A tyrosine sits one residue from the C-terminus of our target, a DUF2262 domain-containing protein from Gammaproteobacteria. It belongs to a patch of strands that also presents a tryptophan and is bordered by acidic loops. The binder is a nanobody, and numbering is sequential along each chain, with no antibody scheme applied.

Target sequence: MYADVLDRLTQCVRRDGKPDGGLEGKFDFQGEEVSVAVDPDDEEWDVILWRAKEVLSKLELYERKAKEKILQDCFSSYNDDWRQQDEPVLTEDQFLQRIKLVHIWFLGVDGVDFMYSDGGMFGGHSLISQSFDGENFTYVQMYG

Starting nanobody: EVQLVESGGGLVQAGGSLRLSCVASGIEGFPQYMAWYRQPPGNERDWVATIRKEKIKYADSVKGRFTVSRDNAKNTLYLQMNSLEPEDTATYYCWDYYAQIWGQGTLVTVSS

Predicted starting complex, target first:
Amino acid sequence: MYADVLDRLTQCVRRDGKPDGGLEGKFDFQGEEVSVAVDPDDEEWDVILWRAKEVLSKLELYERKAKEKILQDCFSSYNDDWRQQDEPVLTEDQFLQRIKLVHIWFLGVDGVDFMYSDGGMFGGHSLISQSFDGENFTYVQMYG
Amino acid sequence: EVQLVESGGGLVQAGGSLRLSCVASGIEGFPQYMAWYRQPPGNERDWVATIRKEKIKYADSVKGRFTVSRDNAKNTLYLQMNSLEPEDTATYYCWDYYAQIWGQGTLVTVSS
């Protein structure tokens, strides 16, 4: 059960003295190692860990929601703009199969962010699907 | 590639003010999770403030004197520093949590 990672979290160790009231861990999801970070953001730890447990207990559901937002925002852009002439036009399923979850941030009670590798589709950029209500993913950023 | 460039540092007398800028590139959209740090001469890097979405946290030593803000259109994070003290002398760095990178820093010197 993916939520078991919450029993193994360690204090985030950062170089250069950055502030760290957060916890981190790693787990396997669909054959890939995924990192998770939990920052209470002025909330009680019990509340934040409860939110994280809720999401991780239903990880396939939330991951599907995060990918759906990436699909809405990035699928046409790949096929129409980023794709090279010698690359095949992807179906939605092929697009979704290329991106892989690599990191999750739980940021306060309402912040849930899922970071994906781009599967080579966007020049090596990361795709970050973001929730600001803990349930719905409404914003995607491309980092690279 | 994500890059951060700080600017706005300089020499200022105690009691003065400066505004630092951190311009982010290689990011599509508004950076959501960033921080300011500072490194006093001969010392380790200290946390100053963190911004995530709309929530901002400050180190106790700067509360009430420093203010973080953003300009979405310019992908720029600001640090407004007021009531500067000689102890605020440091190289100031911005940090992007998602990209896990630092800028090159901008030097602030506060003279008595």
């Amino acid at each position: 059960m993916y939520a078991d990672v919450l029993d193994r979290l360690t204090q985030c160790v950062r170089r250069d003295g950055k502030p760290d009231g957060g916890l981190e861990g790693k787990f396997d999801f669909q054959g890939e190692e995924v990192s998770v970070a939990v920052d209470p953001d002025d909330e009680e730890w019990d509340v934040i860990l409860w939110r994280a447990k809720e999401v991780l207990s239903k990880l396939e559901l939330y991951e599907r929601k995060a990918k759906e937002k990436i699909l809405q925002d990035c699928f046409s852009s790949y096929n129409d703009d980023w794709r090279q002439q010698d690359e095949p036009v992807l179906t939605e399923d092929q697009f979704l199969q290329r991106i892989k979850l690599v990191h999750i941030w739980f940021l306060g009670v309402d912040g849930v962010d899922f970071m994906y590798s781009d599967g080579g589709m966007f020049g090596g950029h990361s795709l970050i699907s973001q929730s600001f209500d803990g349930e719905n993913f409404t914003y995607v950023q491309m980092y690279g | 590639e994500v890059q951060l460039v700080e600017s706005g540092g300089g020499l200022v007398q105690a009691g003065g003010s400066l505004r630092l800028s951190c311009v982010a590139s290689g990011i599509e959209g508004f950076p959501q999770y960033m921080a300011w740090y500072r490194q006093p001469p001969g010392n380790e890097r200290d946390w100053v403030a963190t911004i995530r979405k709309e929530k901002i946290k400050y180190a106790d030593s700067v509360k009430g004197r420093f203010t973080v803000s953003r300009d979405n259109a310019k992908n720029t994070l600001y640090l407004q520093m007021n009531s500067l003290e000689p102890e605020d002398t440091a190289t100031y760095y911005c940090w992007d949590y998602y990209a896990q990178i630092w800028g090159q820093g901008t030097l602030v010197t506060v003279s008595s």

The structures here are computed, and every verdict comes from a prediction of the interface, with no affinity measured.

That tyrosine is target Y143. In the starting model, binder V2, I27, D96, Y98 and A99 gather around it, while the CDR1 backbone hydrogen-bonds along the target's last strand and terminus. Every substitution is made in the nanobody, on the baseline, meaning the best design so far.

When K57→E, Y97→N and Y98→L are modeled together, the complex is greatly destabilized. No reliable pose emerges, so we can only look at what is removed. In CDR3, Y98 lies against target W105, I128 and Y143 and hydrogen-bonds to target D113, while its neighbor Y97 only grazes the surface. In CDR2, K57 rests on target D42, where a glutamate would meet its own charge. Either the lost ring at 98 or the charge reversal could be responsible.

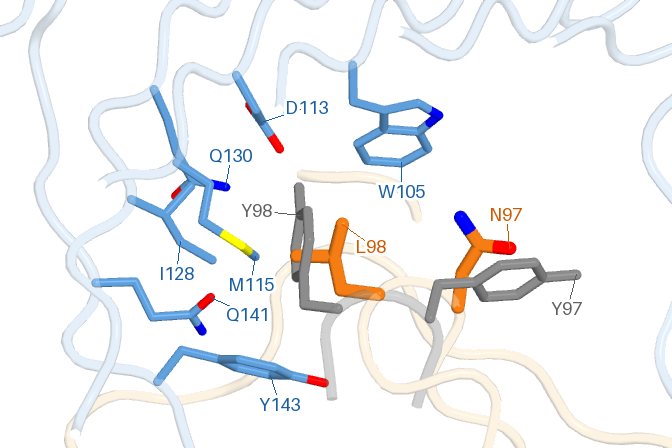
Binder Y98→L and Y97→N near target W105, D113 and Y143, with old side chains in gray, new ones in orange and target residues in blue. Dashes in these pictures mark polar contacts in a single prediction; the text goes by what most predictions agree on, which may be fewer bonds.

What I27→L, K55→P and Y97→T do to predicted binding is weaken it. Binder I27, in CDR1, had packed against target Y143, and K55, in CDR2, had formed a salt bridge with target D41. Proline removes that charge and restricts the backbone, but the new placement is uncertain and I cannot divide the blame.

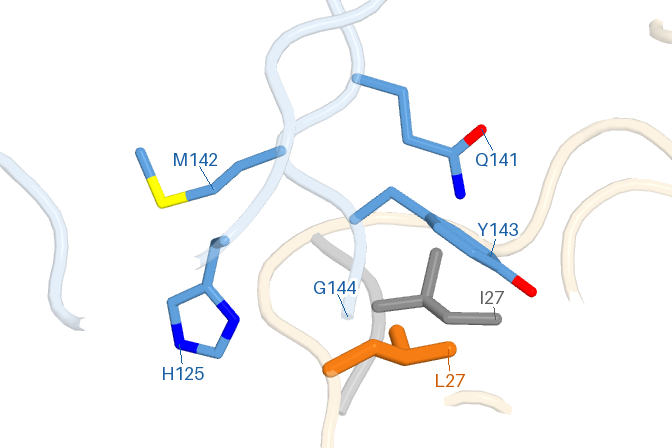
Binder I27→L beside target M142, Y143 and G144.

The Y98→F design, compared with the baseline, is predicted to bind worse. Phenylalanine keeps the ring and gives up only the hydroxyl, yet the nanobody can no longer be placed with confidence. I infer that the hydrogen bond to target D113 matters: a carboxylate among hydrophobic side chains suits a tyrosine, which can pack and donate at once.

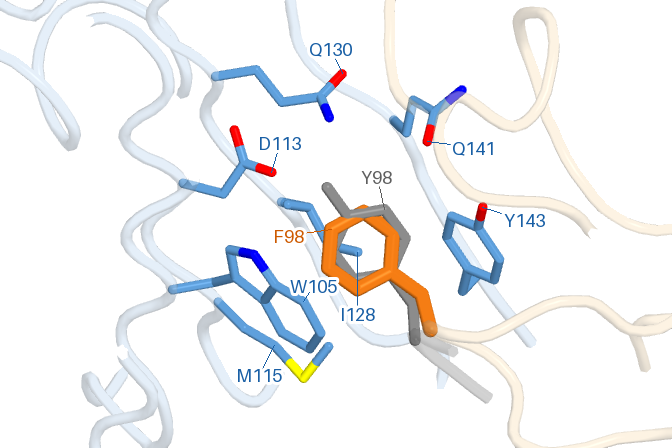
Binder Y98→F among target W105, D113, I128 and Y143.

My reading of the prediction is that F30→V strengthens binding, and it becomes the baseline. This CDR1 residue hydrogen-bonds through its backbone to target Y139 and Q141 both before and after, so the contacts do not explain the gain. Perhaps the loop sits more easily without a bulky ring.

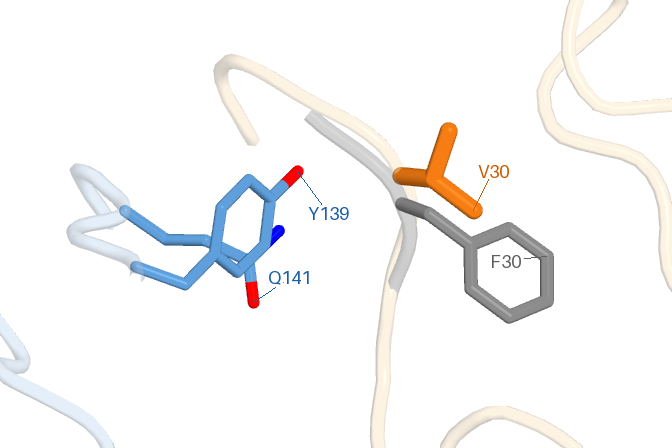
Binder F30→V alongside target Y139 and Q141.

When Q32→L is modeled, the stability of the complex is essentially unaffected. In the baseline, this CDR1 glutamine lies against target Q130, F132 and Y139, whereas leucine keeps only F132. A more hydrophobic contact may offset the narrower reach. The substitution is not kept.

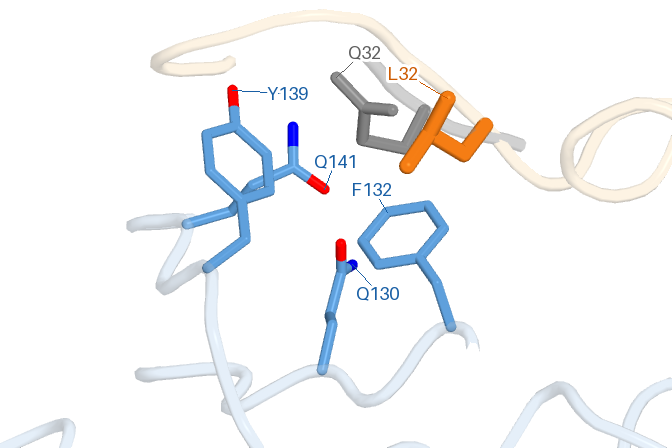
Binder Q32→L near target Q130, F132 and Y139.

What I101→D does to computed binding is leave it about as it is. The CDR3 isoleucine has no lasting contact with the target, and the aspartate finds a salt bridge to target R15. Peripheral ion pairs often gain little over solvation by water, which may be the case here. The baseline keeps I101.

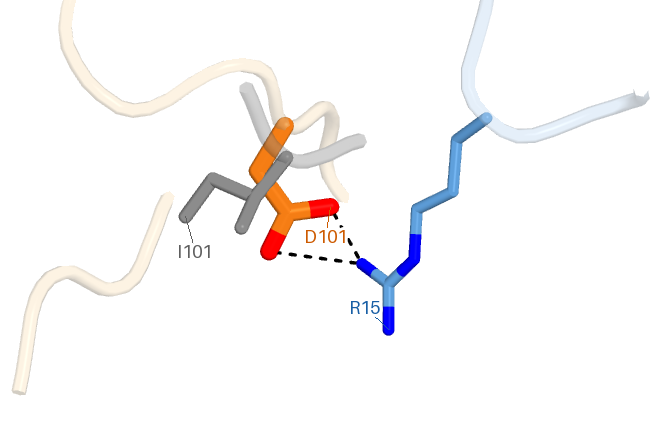
Binder I101→D and target R15.

Set against the baseline, the P31→Y design is judged worse in predicted binding. The CDR1 proline only brushes target Q141 and Y143. Tyrosine packs against target F132 and Y139, but the pose shifts, and the backbone hydrogen bonds from binder G26, E28 and V30 to target G144, M142 and Q141, respectively, are lost. New contacts, such as binder Y33 on target W105, apparently do not compensate. I suspect the proline shapes the loop to follow the target strand.

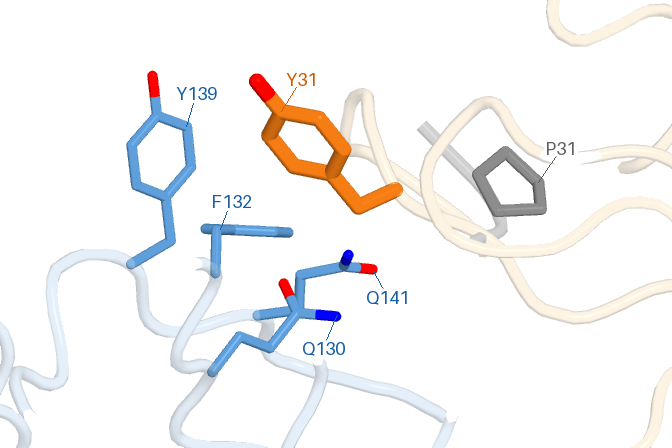
Binder P31→Y near target F132, Y139 and Q141, with the old binder laid onto the new pose.

My expectation from the model is that Y33→L, K57→L and Y98→I weaken binding severely. In the current baseline, CDR1's Y33 packs against target L107 and hydrogen-bonds to D39, binder K57 pairs with target D42, and binder Y98 hydrogen-bonds to target D113 and Q130. Aliphatic replacements can make none of these polar interactions. That is a plausible cause, though there is no trustworthy pose to check it against.

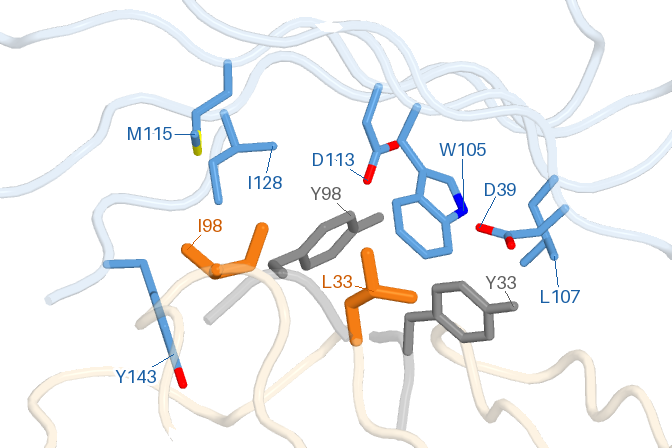
Binder Y98→I and Y33→L with target D39, W105, L107, D113 and Y143.

When G26→I, I27→Y and Y98→I are modeled, the complex is destabilized, and its geometry is left uncertain. Binder G26 had paired backbone to backbone with target G144, and I27 had rested on target Y143, so extra bulk may crowd the terminus. Losing binder Y98 could also be enough, given the result with phenylalanine.

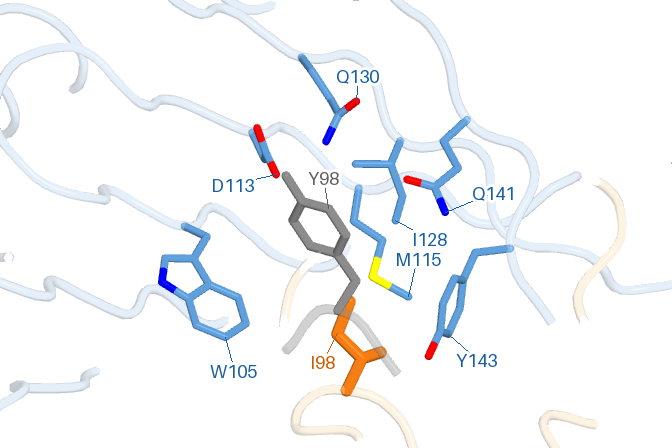
Binder Y98→I among target W105, D113, Q130 and Y143.

What A99→S does to predicted binding is next to nothing. Both side chains pack against target Y143 from CDR3, and the added hydroxyl picks up no hydrogen bond to the target. Either small residue seems to fit, and alanine stays.

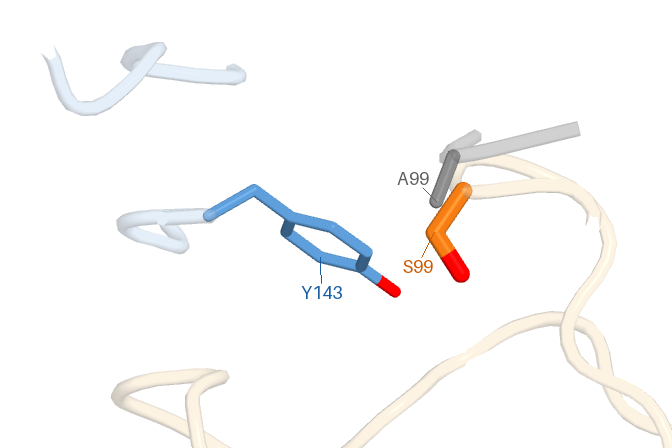
Binder A99→S beside target Y143.

The Q100→E design is judged to have better predicted binding than the baseline, and it is carried forward with V30. The CDR3 glutamine only skims target R15, and the glutamate holds no steady contact, so nothing local explains the gain. Elsewhere, binder R52 and K55 gain salt bridges to target D39 and E43, respectively, and binder Y33 reaches target W105, while binder Y98 lets go of target Q130. The benefit may therefore be indirect.

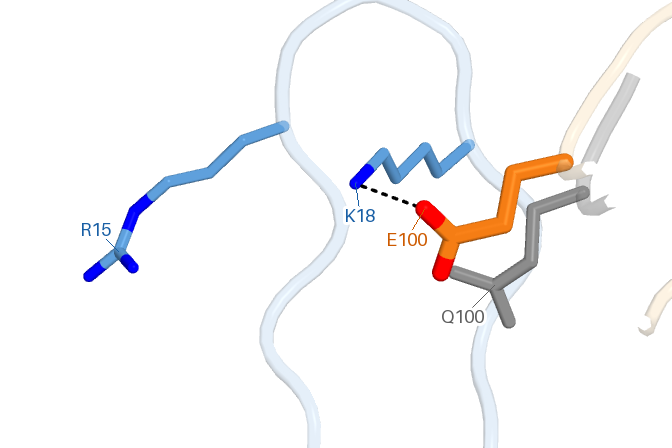
Binder Q100→E near target R15 and K18.

I take from the prediction that I27→N weakens binding greatly. Asparagine trades the isoleucine's packing on target Y143 for a hydrogen bond to the backbone of target G144. The pose moves, binder E1 and G26 lose their backbone bonds to that same G144, and binder E28 loses its bond to target Q141. Hydrophobic contact with the tyrosine probably helps hold this stretch in place.

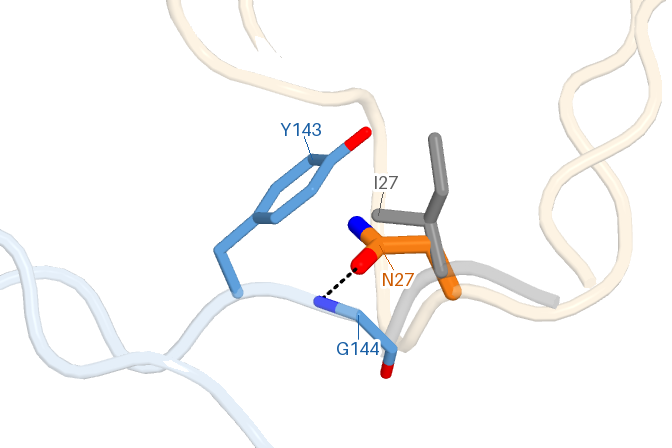
Binder I27→N at target Y143 and G144, with the old binder superimposed on the new pose.

When Q32→L is modeled again, now alongside E100, the complex is destabilized. Leucine keeps target F132 and Y139 but loses Q130. The recently gained salt bridges of binder R52 and K55 disappear, as does the bond from binder E28 to target Q141, although the E100 backbone picks up target R15. Since this substitution was neutral earlier, its effect seems to depend on the surrounding sequence.

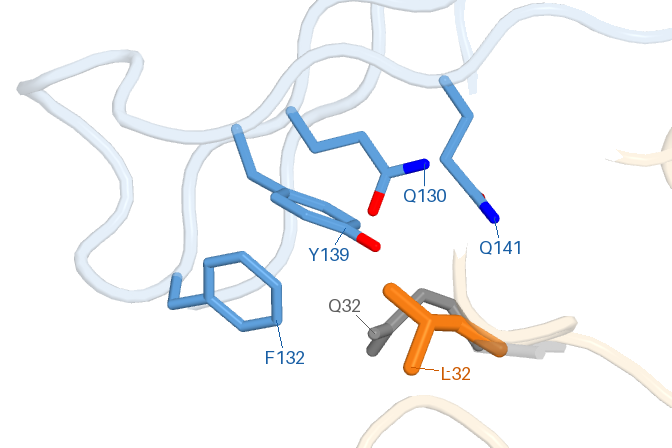
Binder Q32→L with target Q130, F132, Y139 and Q141.

What V30→A does to modeled binding is leave it much the same, and valine is retained. The backbone bonds to target Y139 and Q141 persist, while binder Y37 gains contact with target R14 and binder K55 loses target E43. This fits a position that works through its main chain, where either smaller residue serves better than phenylalanine.

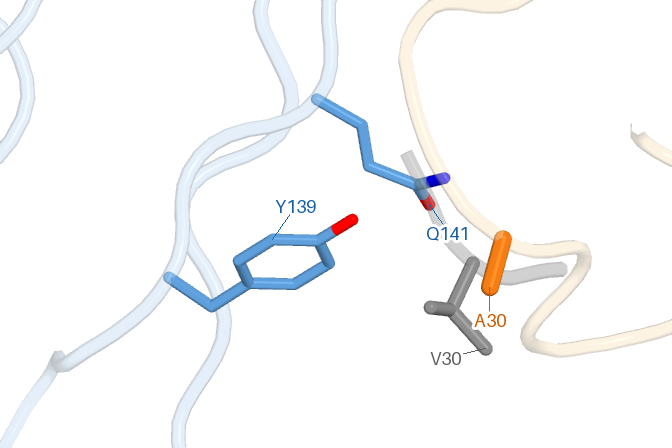
Binder V30→A alongside target Y139 and Q141.

The design carrying G26→D, Q32→L and Y97→R is predicted to bind better than the baseline, and replaces it. Where binder Y97 hardly met the target, arginine forms a salt bridge with target D39 and lies against W105, a good match for a long cationic side chain. Binder L32 now packs on target Y139 and Q141, leaving Q130 and F132, and binder D26 gives up the glycine's bond to target G144. The pose shifts so that binder E28 takes over that backbone pairing and touches target H125. Arginine is the tempting explanation, but no design isolates it.

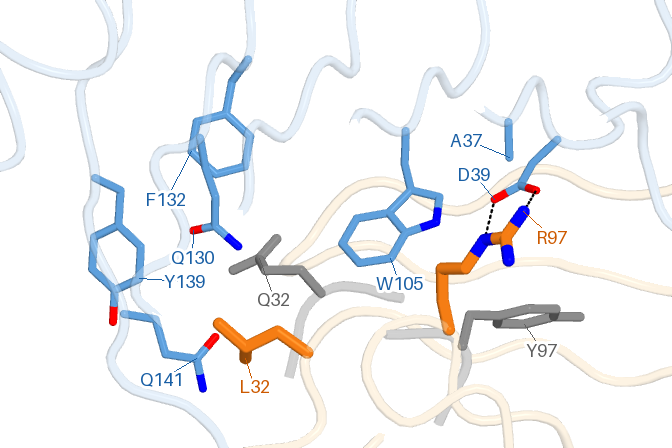
Binder Q32→L and Y97→R with target D39, W105, Y139 and Q141.

My reading of the model is that E28→F weakens binding sharply. The phenylalanine keeps target H125 and adds packing on W82 and M142, which looks attractive locally. However, its backbone partner switches from target G144 to M142, binder D26 takes G144, and the nanobody shifts. Framework W47 loses target P40 and D41, and framework Y37 loses target G21. I infer that accommodating the ring costs more across the interface than it earns nearby.

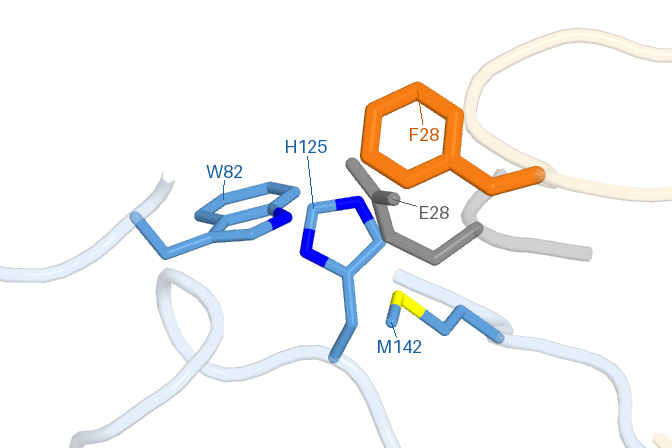
Binder E28→F near target W82, H125 and M142, with the old binder laid onto the new pose.

The best design overall thus carries G26→D, F30→V, Q32→L, Y97→R and Q100→E. It is predicted to bind far better than the starting nanobody, and its interface is modeled with confidence.

Final nanobody: EVQLVESGGGLVQAGGSLRLSCVASDIEGVPLYMAWYRQPPGNERDWVATIRKEKIKYADSVKGRFTVSRDNAKNTLYLQMNSLEPEDTATYYCWDRYAEIWGQGTLVTVSS

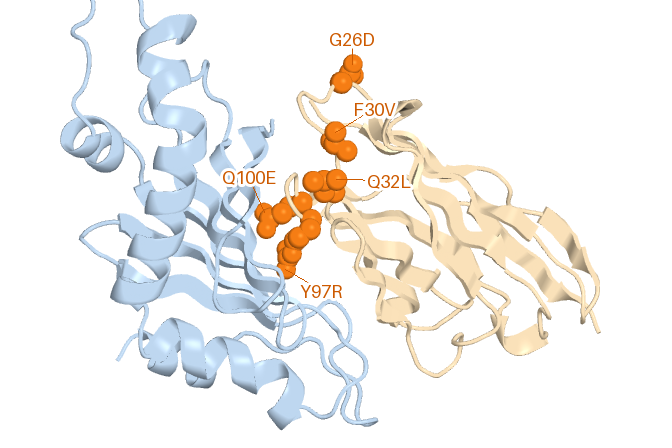
The whole final complex, with the target in pale blue, the binder in pale orange and the side chains that differ from the start as orange spheres.

What the predictions favor against this target is a binder that surrounds target Y143 and follows the last strand with its own backbone. The clearest preferences are tyrosine at binder position 98, packing on target W105 and Y143 with its hydroxyl on D113, and a hydrophobic isoleucine at binder 27. CDR1 does best with a small residue at 30, proline at 31 and glutamate rather than phenylalanine at 28. Binder positions 99 and 101 tolerate the changes tried, while leucine at 32 depends on context, and glutamate at 100 helps without a steady contact.

Around that core, the favored model meets the target's aspartates with donors and positive charges: binder Y33 and R97 at target D39, R52 at target D113, K55 at target D110, K57 at target D41 and K63 at target D42, though none of these is tested alone. The predictions argue against replacing binder Y98, making position 27 polar, or putting aromatic rings at 28, 30 or 31. At 28 and 31 in particular, extra local packing comes with a shifted pose and weaker predicted binding.